# Side-chain changes in a minibinder against MraZ

The target was the bacterial transcriptional regulator MraZ.

Target sequence: MLRRASKRKKSSFTKVSEDKVFLGSYRPSFNLKSRRIALPKKLRDYLATSKIILSFGFEKCIFGFDIKAWEKESARSVGLPLTERSARDIRRFIFSGAEHIKLDDQGRFVIPNSLLEYAQIKKPTIIGAGDHFEIWDESIWQGHKDKLQRVNR

Starting minibinder sequence: SHFLIRAAFAILMNVYEEAGSGEEGKKAAKEKGEEFLKLFKKHMPEIYEEMLKDYKEFLESLQ

Here is the predicted structure of the unmutated complex.
């Protein structure tokens, strides 16, 4: 029960403290042929259900969301008027690139091939990013980290 | 936190740039980025400053 010591009274066992996000990487088991990947237990513990949303990330990565968080974020784009071409482009990108994904009893799921291709994933790394998680190709993630260490912006 | 809209904006600007060749792609991406900024300023002003920052970073990446 060593992790009980991390359940401090001032944090009141809150998982969403602004500084309690694990910023390291996990190297999950992954079968490239089946495109099946295991979500680390520490990240699974933040999910409301066995359902997540996977979508395009900022860089060459995959965003993963708790379904409740996705609903909140995606609802903001629906407020943009359909009469504006740029609003249609944003909505099409957000919703056409997103998929509902169900985890199995062991916390594994299948990554859609379109997202694997977008993120160029051969060997995945998963990182926690606060209100979402990200799936990266390990080599691409390492290059991104090296760049951040050398460049101030 | 408006990360989905921010992601869409950043990626779409790159898609527009890559769809063109060289300076034509850069020009197209800039025009589209300005269209998006007008959209955000008019209909979603609360994210405008964040999106403007993202646009400036994109412009720097072109050089």
């Amino acid at each position: 029960m060593l992790r009980r010591a991390s359940k401090r009274k001032k944090s009141s066992f809150t998982k969403v403290s602004e500084d309690k996000v694990f910023l390291g990487s996990y190297r999950p088991s992954f079968n490239l042929k089946s495109r099946r990947i295991a979500l680390p237990k520490k990240l699974r513990d933040y999910l409301a259900t066995s359902k997540i949303i996977l979508s395009f990330g900022f860089e060459k990565c995959i965003f993963g969301f708790d379904i409740k968080a996705w609903e909140k974020e995606s609802a903001r784009s629906v407020g943009l008027p359909l009469t504006e071409r740029s609003a249609r482009d944003i909505r099409r990108f957000i919703f056409s690139g997103a998929e509902h994904i169900k985890l199995d009893d062991q916390g594994r799921f299948v990554i859609p091939n379109s997202l694997l291709e977008y993120a160029q994933i051969k060997k995945p790394t998963i990182i926690g990013a606060g209100d979402h998680f990200e799936i990266w190709d390990e080599s691409i993630w390492q290059g991104h980290k090296d760049k951040l260490q050398r460049v101030n912006r | 936190s408006h990360f989905l809209i921010r992601a869409a904006f950043a990626i779409l600007m790159n898609v527009y740039e890559e769809a063109g060749s060289g300076e034509e792609g850069k020009k197209a991406a800039k025009e589209k980025g300005e269209e998006f900024l007008k959209l955000f300023k008019k209909h979603m002003p609360e994210i405008y400053e964040e999106m403007l920052k993202d646009y400036k970073e994109f412009l720097e990446s072109l050089q």

All structures were computed rather than measured, so every effect on binding is a prediction.

## 1. V15→I and M44→H

Binder V15, in helix 1, had no steady contact with the target, while the loop residue M44 lay against target L80. Changing both was predicted to be highly advantageous, and the mutant became the baseline.

I15 likewise made no steady target contact, and H44 stayed against L80. The binder shifted: F3 gained target F58 and I94, L4 gained R76, and hydrogen bonds from S1 and the F3 backbone disappeared. Better nonpolar packing may have outweighed those bonds, but this mutant alone could not apportion the gain between its changes.

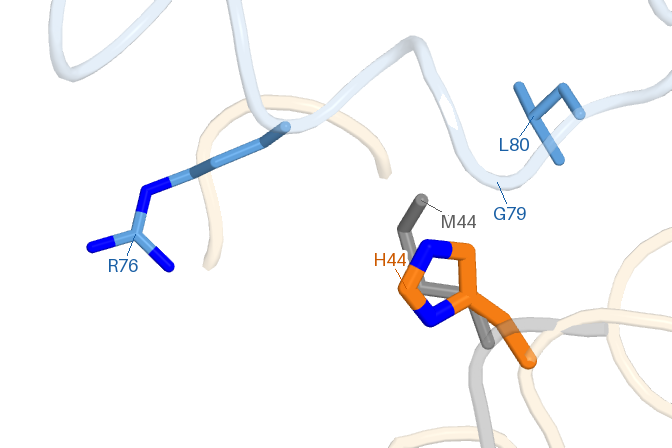
M44→H near target R76, G79 and L80, with the old side chain in gray, the new one in orange and target residues in blue. In every panel, a dashed line is a polar contact in that particular model; a bond that most other predictions lack is treated as absent in the text.

## 2. F9→A

F9, in binder helix 1, lacked any steady target contact. With alanine there, the modelled interaction became weaker, and F9 was kept.

A9 did not engage the target either, so the contacts left the loss unexplained. The ring may have helped support the binder's own fold.

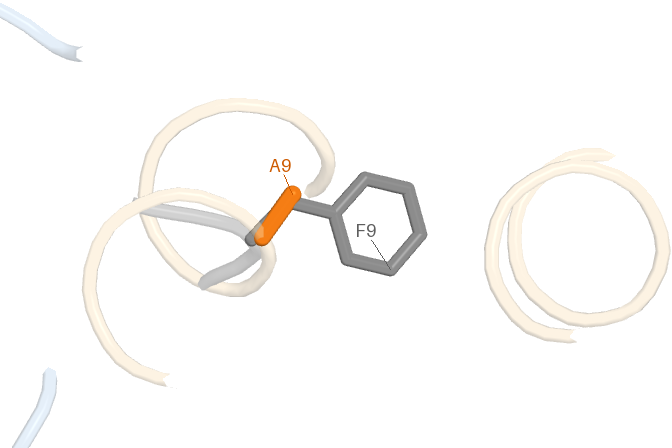
F9→A, with no target residue close enough to be drawn.

## 3. F3→H

Near the start of helix 1, binder F3 rested against target F58, E73 and I94. Histidine was predicted to be severely damaging and was not retained.

The pose moved, and H3 met target F63, E73 and H132, with hydrogen bonds to E73 and D131. It left F58 and I94, and binder A7 also lost I94. The new polar bonds apparently could not replace the burial of a hydrophobic ring.

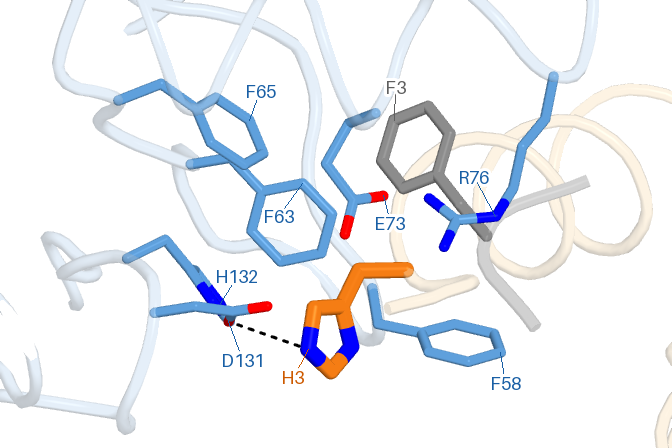
F3→H with target F58, F63, F65, E73, R76, D131 and H132.

## 4. A8→I and L39→Y

Binder A8, in helix 1, only grazed target I90, whereas L39, in helix 2, sat against L80, E84, S86 and A87. Together the changes were predicted to be deleterious, leaving the baseline in place.

I8 packed against I90, but Y39 lost L80. Binder K42 lost its salt bridge to target E84, and H43 left P81, although new polar contacts formed elsewhere. The added bulk may have unseated helix 2, with either change potentially responsible.

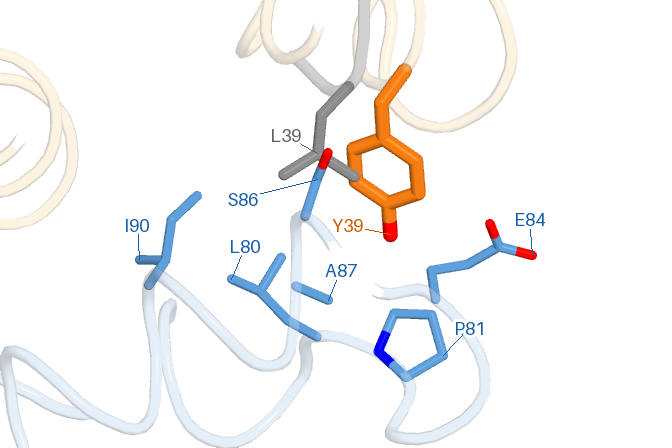
L39→Y with target L80, P81, E84, S86, A87 and I90.

## 5. A7→P and E17→R

In binder helix 1, A7 nestled against target F58, F93 and I94, and E17 made marginal contact with K60. The modelled interaction became much weaker in this mutant, which was discarded.

P7 only brushed F58, R17 had no steady partner, and the shifted pose took binder F3 away from F58 and I94. Proline lacks the amide hydrogen needed within a helix and was the likelier cause, though it was not tested alone.

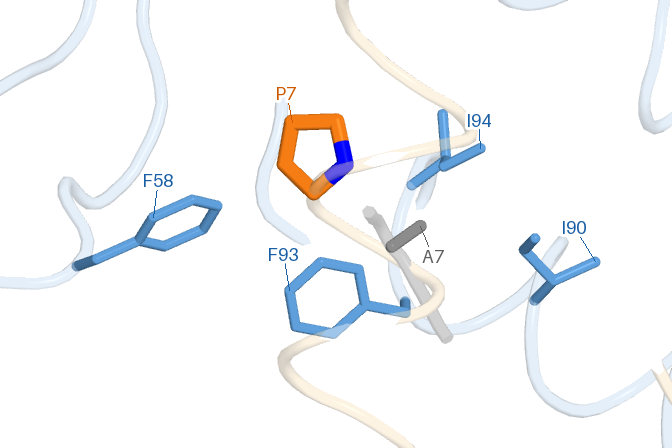
A7→P with target F58, I90, F93 and I94.

## 6. L39→D

Binder L39 covered the target patch formed by L80, E84, S86 and A87. Aspartate was predicted to be strongly deleterious, so leucine stayed.

The mutant could not be placed reliably on the target, and its contacts were therefore unknown. A short carboxylate would plausibly have lost the hydrophobic contact with L80 while being repelled by E84.

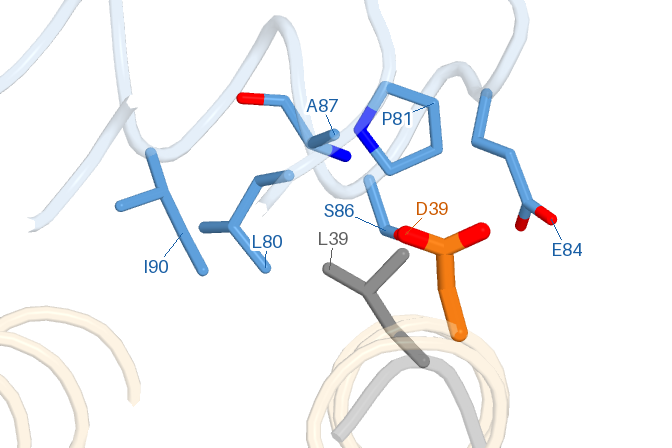
L39→D, laid onto the earlier design's pose, with target L80, P81, E84, S86, A87 and I90.

## 7. A7→I and E17→D

This mutant again altered binder A7, beside target F58, F93 and I94, and E17, at the edge of K60. The pair was predicted to be very damaging and was dropped.

I7 kept F93 and I94 but exchanged F58 for I90, while D17 made no steady contact. A branched side chain may have been too large for the space alanine occupied, although a contribution from D17 could not be excluded.

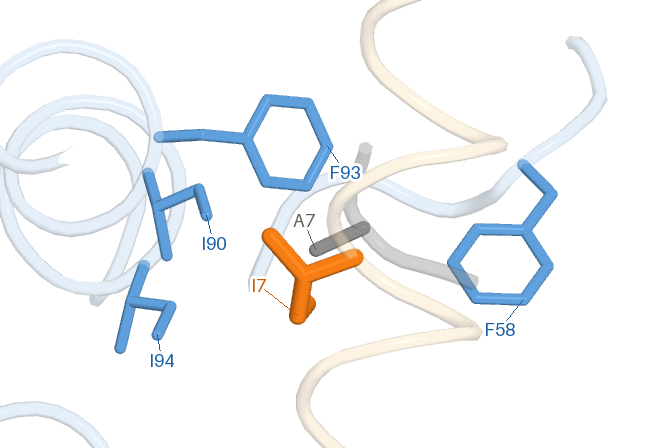
A7→I with target F58, I90, F93 and I94.

## 8. M13→R

Binder M13, in helix 1, had no steady partner on the target. Arginine made the modelled interaction stronger and was carried into the baseline.

R13 made only light contact with target F58, too little to explain the gain. Its positive charge may have suited the neighbouring E59, but no salt bridge was seen.

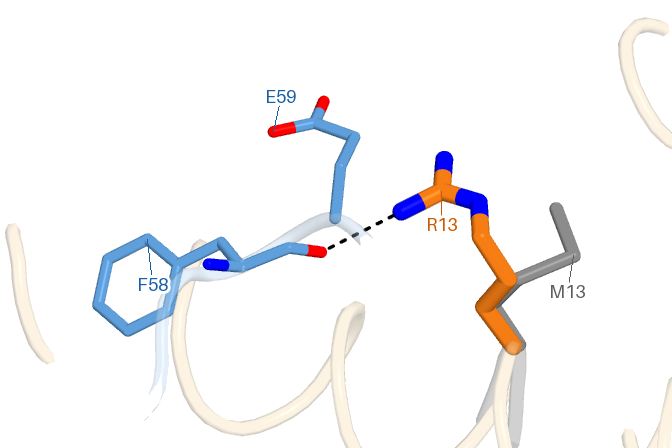
M13→R with target F58 and E59.

## 9. F3→Y and L4→K

Binder F3 contacted target F58, E73 and I94, and its helix neighbour L4 lay along R76 and S77. The double change was predicted to be damaging, and the baseline stood.

Y3 kept the old partners and added F63 and F65. K4 reached S77 and L80 and hydrogen-bonded to the R76 backbone, while binder H2 lost R76. Burying a hydroxyl, or placing lysine beside a positive arginine, may have cost more than the added contacts returned.

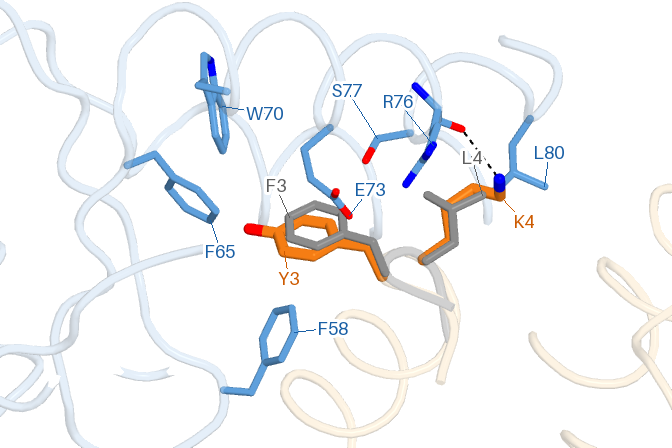
F3→Y and L4→K with target F58, F65, W70, E73, R76, S77 and L80.

## 10. A8→F

The methyl group of binder A8 just reached target I90. Phenylalanine left the modelled interaction far weaker, so alanine remained.

F8 found no steady target contact, although binder E35 gained a hydrogen bond to target S86. Together with the earlier isoleucine mutant, this suggested that position 8 had little room for bulk, but the contacts did not reveal the cause.

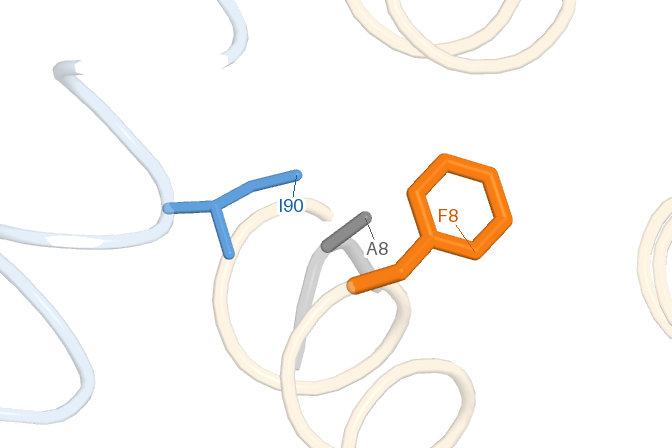
A8→F with target I90.

## 11. F3→H and L4→H

Histidine replaced both binder F3, against target F58, E73 and I94, and L4, against R76 and S77. The prediction was strongly deleterious, and neither change was kept.

H3 retained the partners of phenylalanine this time. H4 added L80, I90 and I94 and hydrogen-bonded to the S77 backbone. Polar rings were probably costly to bury among these hydrophobic residues. Since F3→H had already been severely damaging alone, the effect of H4 remained uncertain.

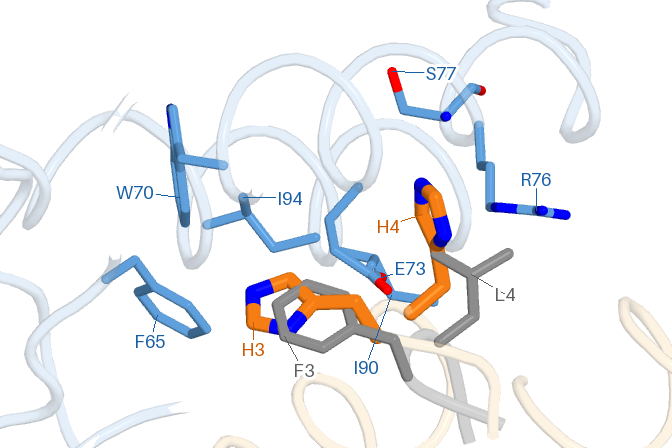
L4→H and F3→H with target F65, W70, E73, R76, S77, I90 and I94.

## 12. H44→M

Binder H44, in the loop after helix 2, touched target L80. Restoring the original methionine was predicted to be beneficial, and this mutant became the baseline.

M44 also contacted L80, and a flexible, nonpolar side chain probably suited that leucine better. The result pointed to V15→I as the source of the first mutant's gain, with the caveat that R13 had since been added.

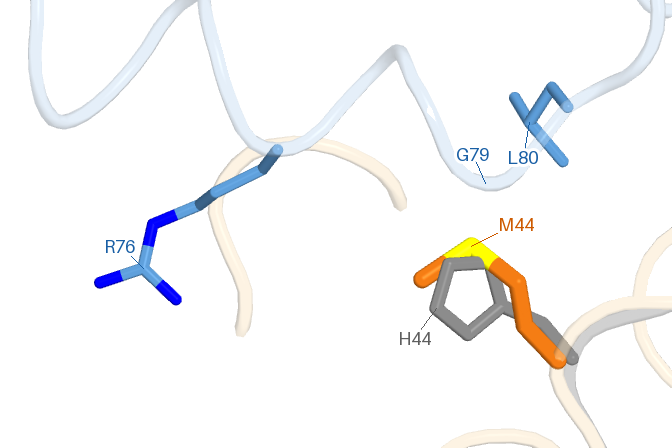
H44→M with target R76, G79 and L80.

## 13. F3→E

Glutamate took the place of binder F3, whose ring met target F58, E73 and I94. The modelled interaction weakened sharply, and the baseline was unchanged.

E3 lost F58 and I94 and remained next to the like-charged E73. Lost hydrophobic burial and charge repulsion probably compounded each other.

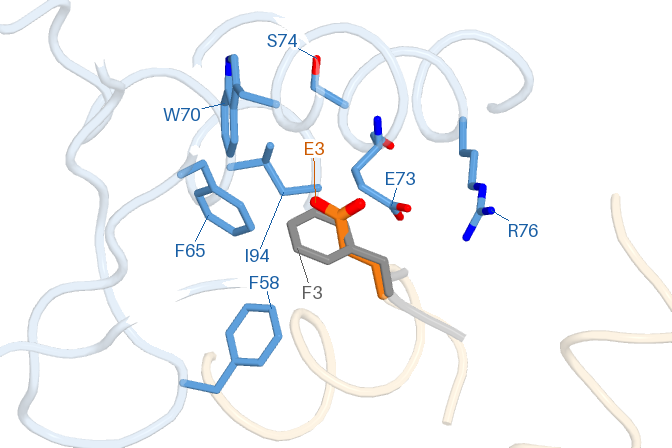
F3→E with target F58, F65, W70, E73, S74, R76 and I94.

## 14. E46→D and D54→E

Neither E46 nor D54, both in binder helix 3, contacted the target steadily. Exchanging these acidic side chains was predicted to be neutral, and the mutant was not adopted.

D46 formed a salt bridge with target R76, while E54 still had no partner. Binder M44 gained R76 and F3 gained F63, but H2 lost R76 and F40 lost L80. These shifts may have cancelled, and exposed salt bridges often add little.

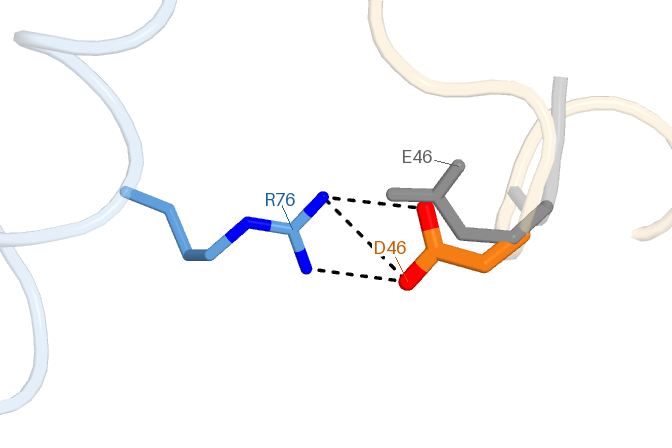
E46→D with target R76.

## 15. H2→Q and A7→Y

Binder H2, just before helix 1, lay against target R76 and hydrogen-bonded to it, while A7 faced F58, F93 and I94. The combination was predicted to be highly damaging and was set aside.

Q2 had no steady contact. Y7 hydrogen-bonded to target S55 and met F56, F63, F93 and I94, but binder positions 3, 6 and 7 all lost F58. The large ring probably displaced helix 1 from F58, though the lost H2 contact may also have mattered.

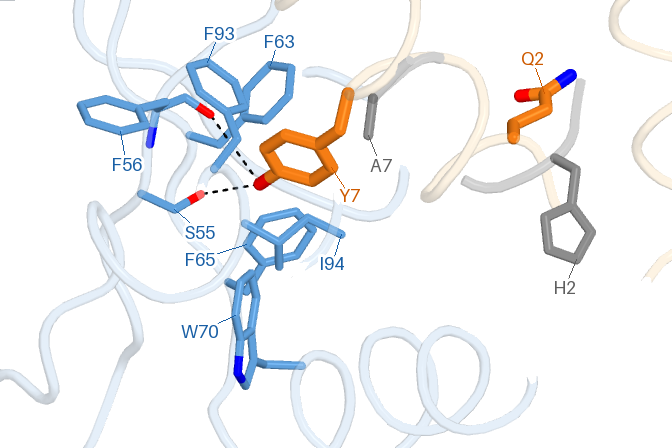
A7→Y and H2→Q with target S55, F56, F63, F65, W70, F93 and I94.

## 16. N14→M and K30→E

Binder N14, in helix 1, hydrogen-bonded to target K60, whereas K30, in helix 2, had no steady target contact. The changes were predicted to be tolerated without a gain, so the baseline was retained.

M14 lay against target F93 instead, and E30 remained unengaged. A hydrophobic contact may have replaced a polar one of similar value.

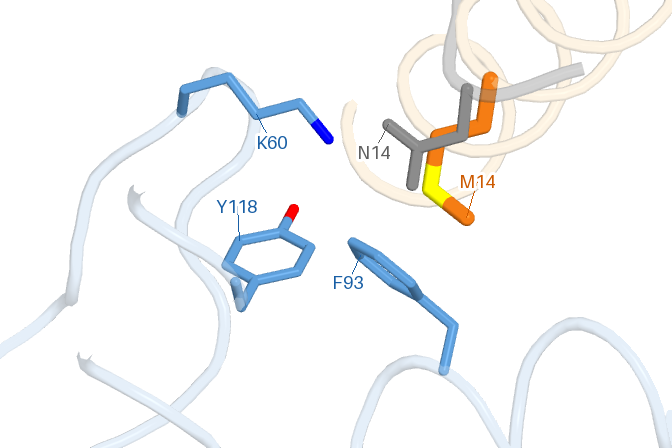
N14→M with target K60, F93 and Y118.

## 17. F3→W

Tryptophan was substituted for binder F3, beside target F58, E73 and I94. The modelled interaction became weaker, and phenylalanine was kept.

W3 preserved those contacts and added W70 and S74. The penalty was smaller than with histidine or glutamate, suggesting that a hydrophobic ring suited the site but that indole fitted less well than phenyl.

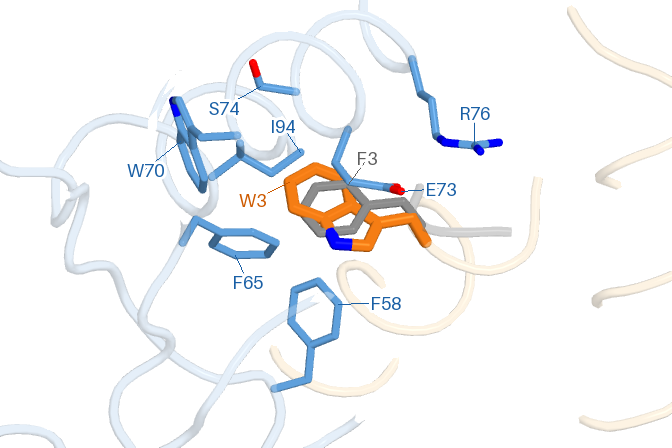
F3→W with target F58, F65, W70, E73, S74, R76 and I94.

## 18. E17→A

Binder E17 only skimmed target K60. Alanine was predicted to be neutral and was not carried forward.

A17 made no steady contact, binder N14 lost its hydrogen bond to K60, and A7 lost F93. The contacts with K60 thus appeared dispensable. This also made position 7 the likelier source of the losses when A7 and E17 were changed together.

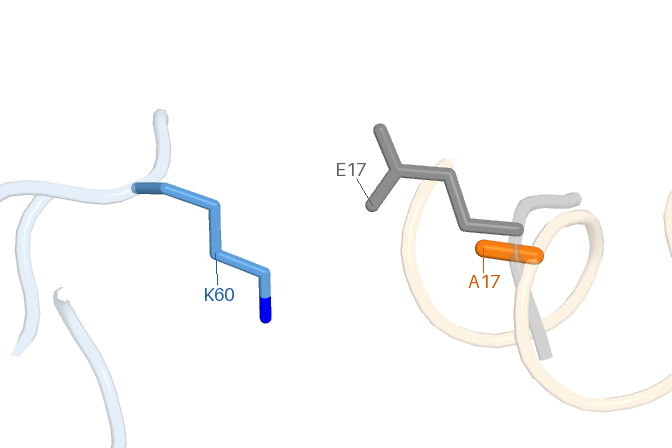
E17→A with target K60.

## The final design and what the predictions favored

The best design was mutant 12, which differed from the start by M13→R and V15→I. Its predicted interaction was much stronger than that of the starting design, and its interface was modelled confidently. In this model, binder R13 hydrogen-bonded to the backbone of target F58.

Final sequence: SHFLIRAAFAILRNIYEEAGSGEEGKKAAKEKGEEFLKLFKKHMPEIYEEMLKDYKEFLESLQ

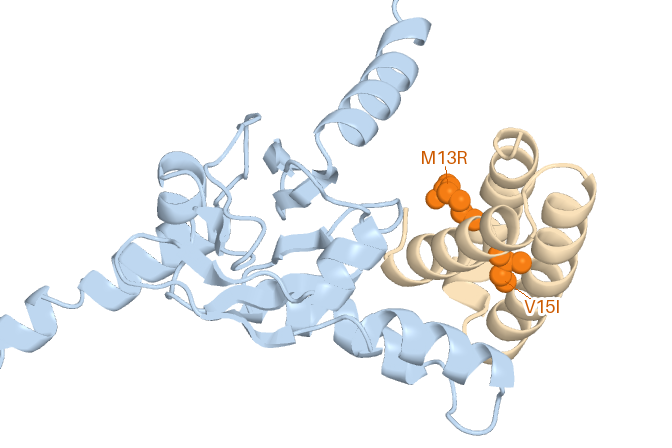
The whole final complex, with the target in pale blue, the binder in pale orange and the side chains that differ from the start as orange spheres.

The predictions favored a closely fitted hydrophobic face on binder helix 1, with F3, A7, A10 and I11 covering target F58, I90, F93 and I94, and L4 along R76, S77 and L80. Phenylalanine was preferred over every alternative tried at position 3. Alanine was favored at positions 7 and 8, although position 7 was only changed in pairs.

Binder F36, L39, F40 and M44 covered the target surface from L80 to I90, with leucine favored at 39 and methionine at 44. At the rim, binder H2, K32 and K42 paired with target R76, D89 and E84, respectively, though none was tested alone. Arginine at 13, phenylalanine at 9 and probably isoleucine at 15 were favored despite little or no target contact. Positions 14, 17, 30, 46 and 54 accepted some variation.

The predictions argued against acidic side chains facing target E73 or E84, polar rings in the hydrophobic site, and proline or added bulk where helix 1 lay closest to the target. Additional contacts were not enough when the side chain's size or polarity appeared to suit the site poorly.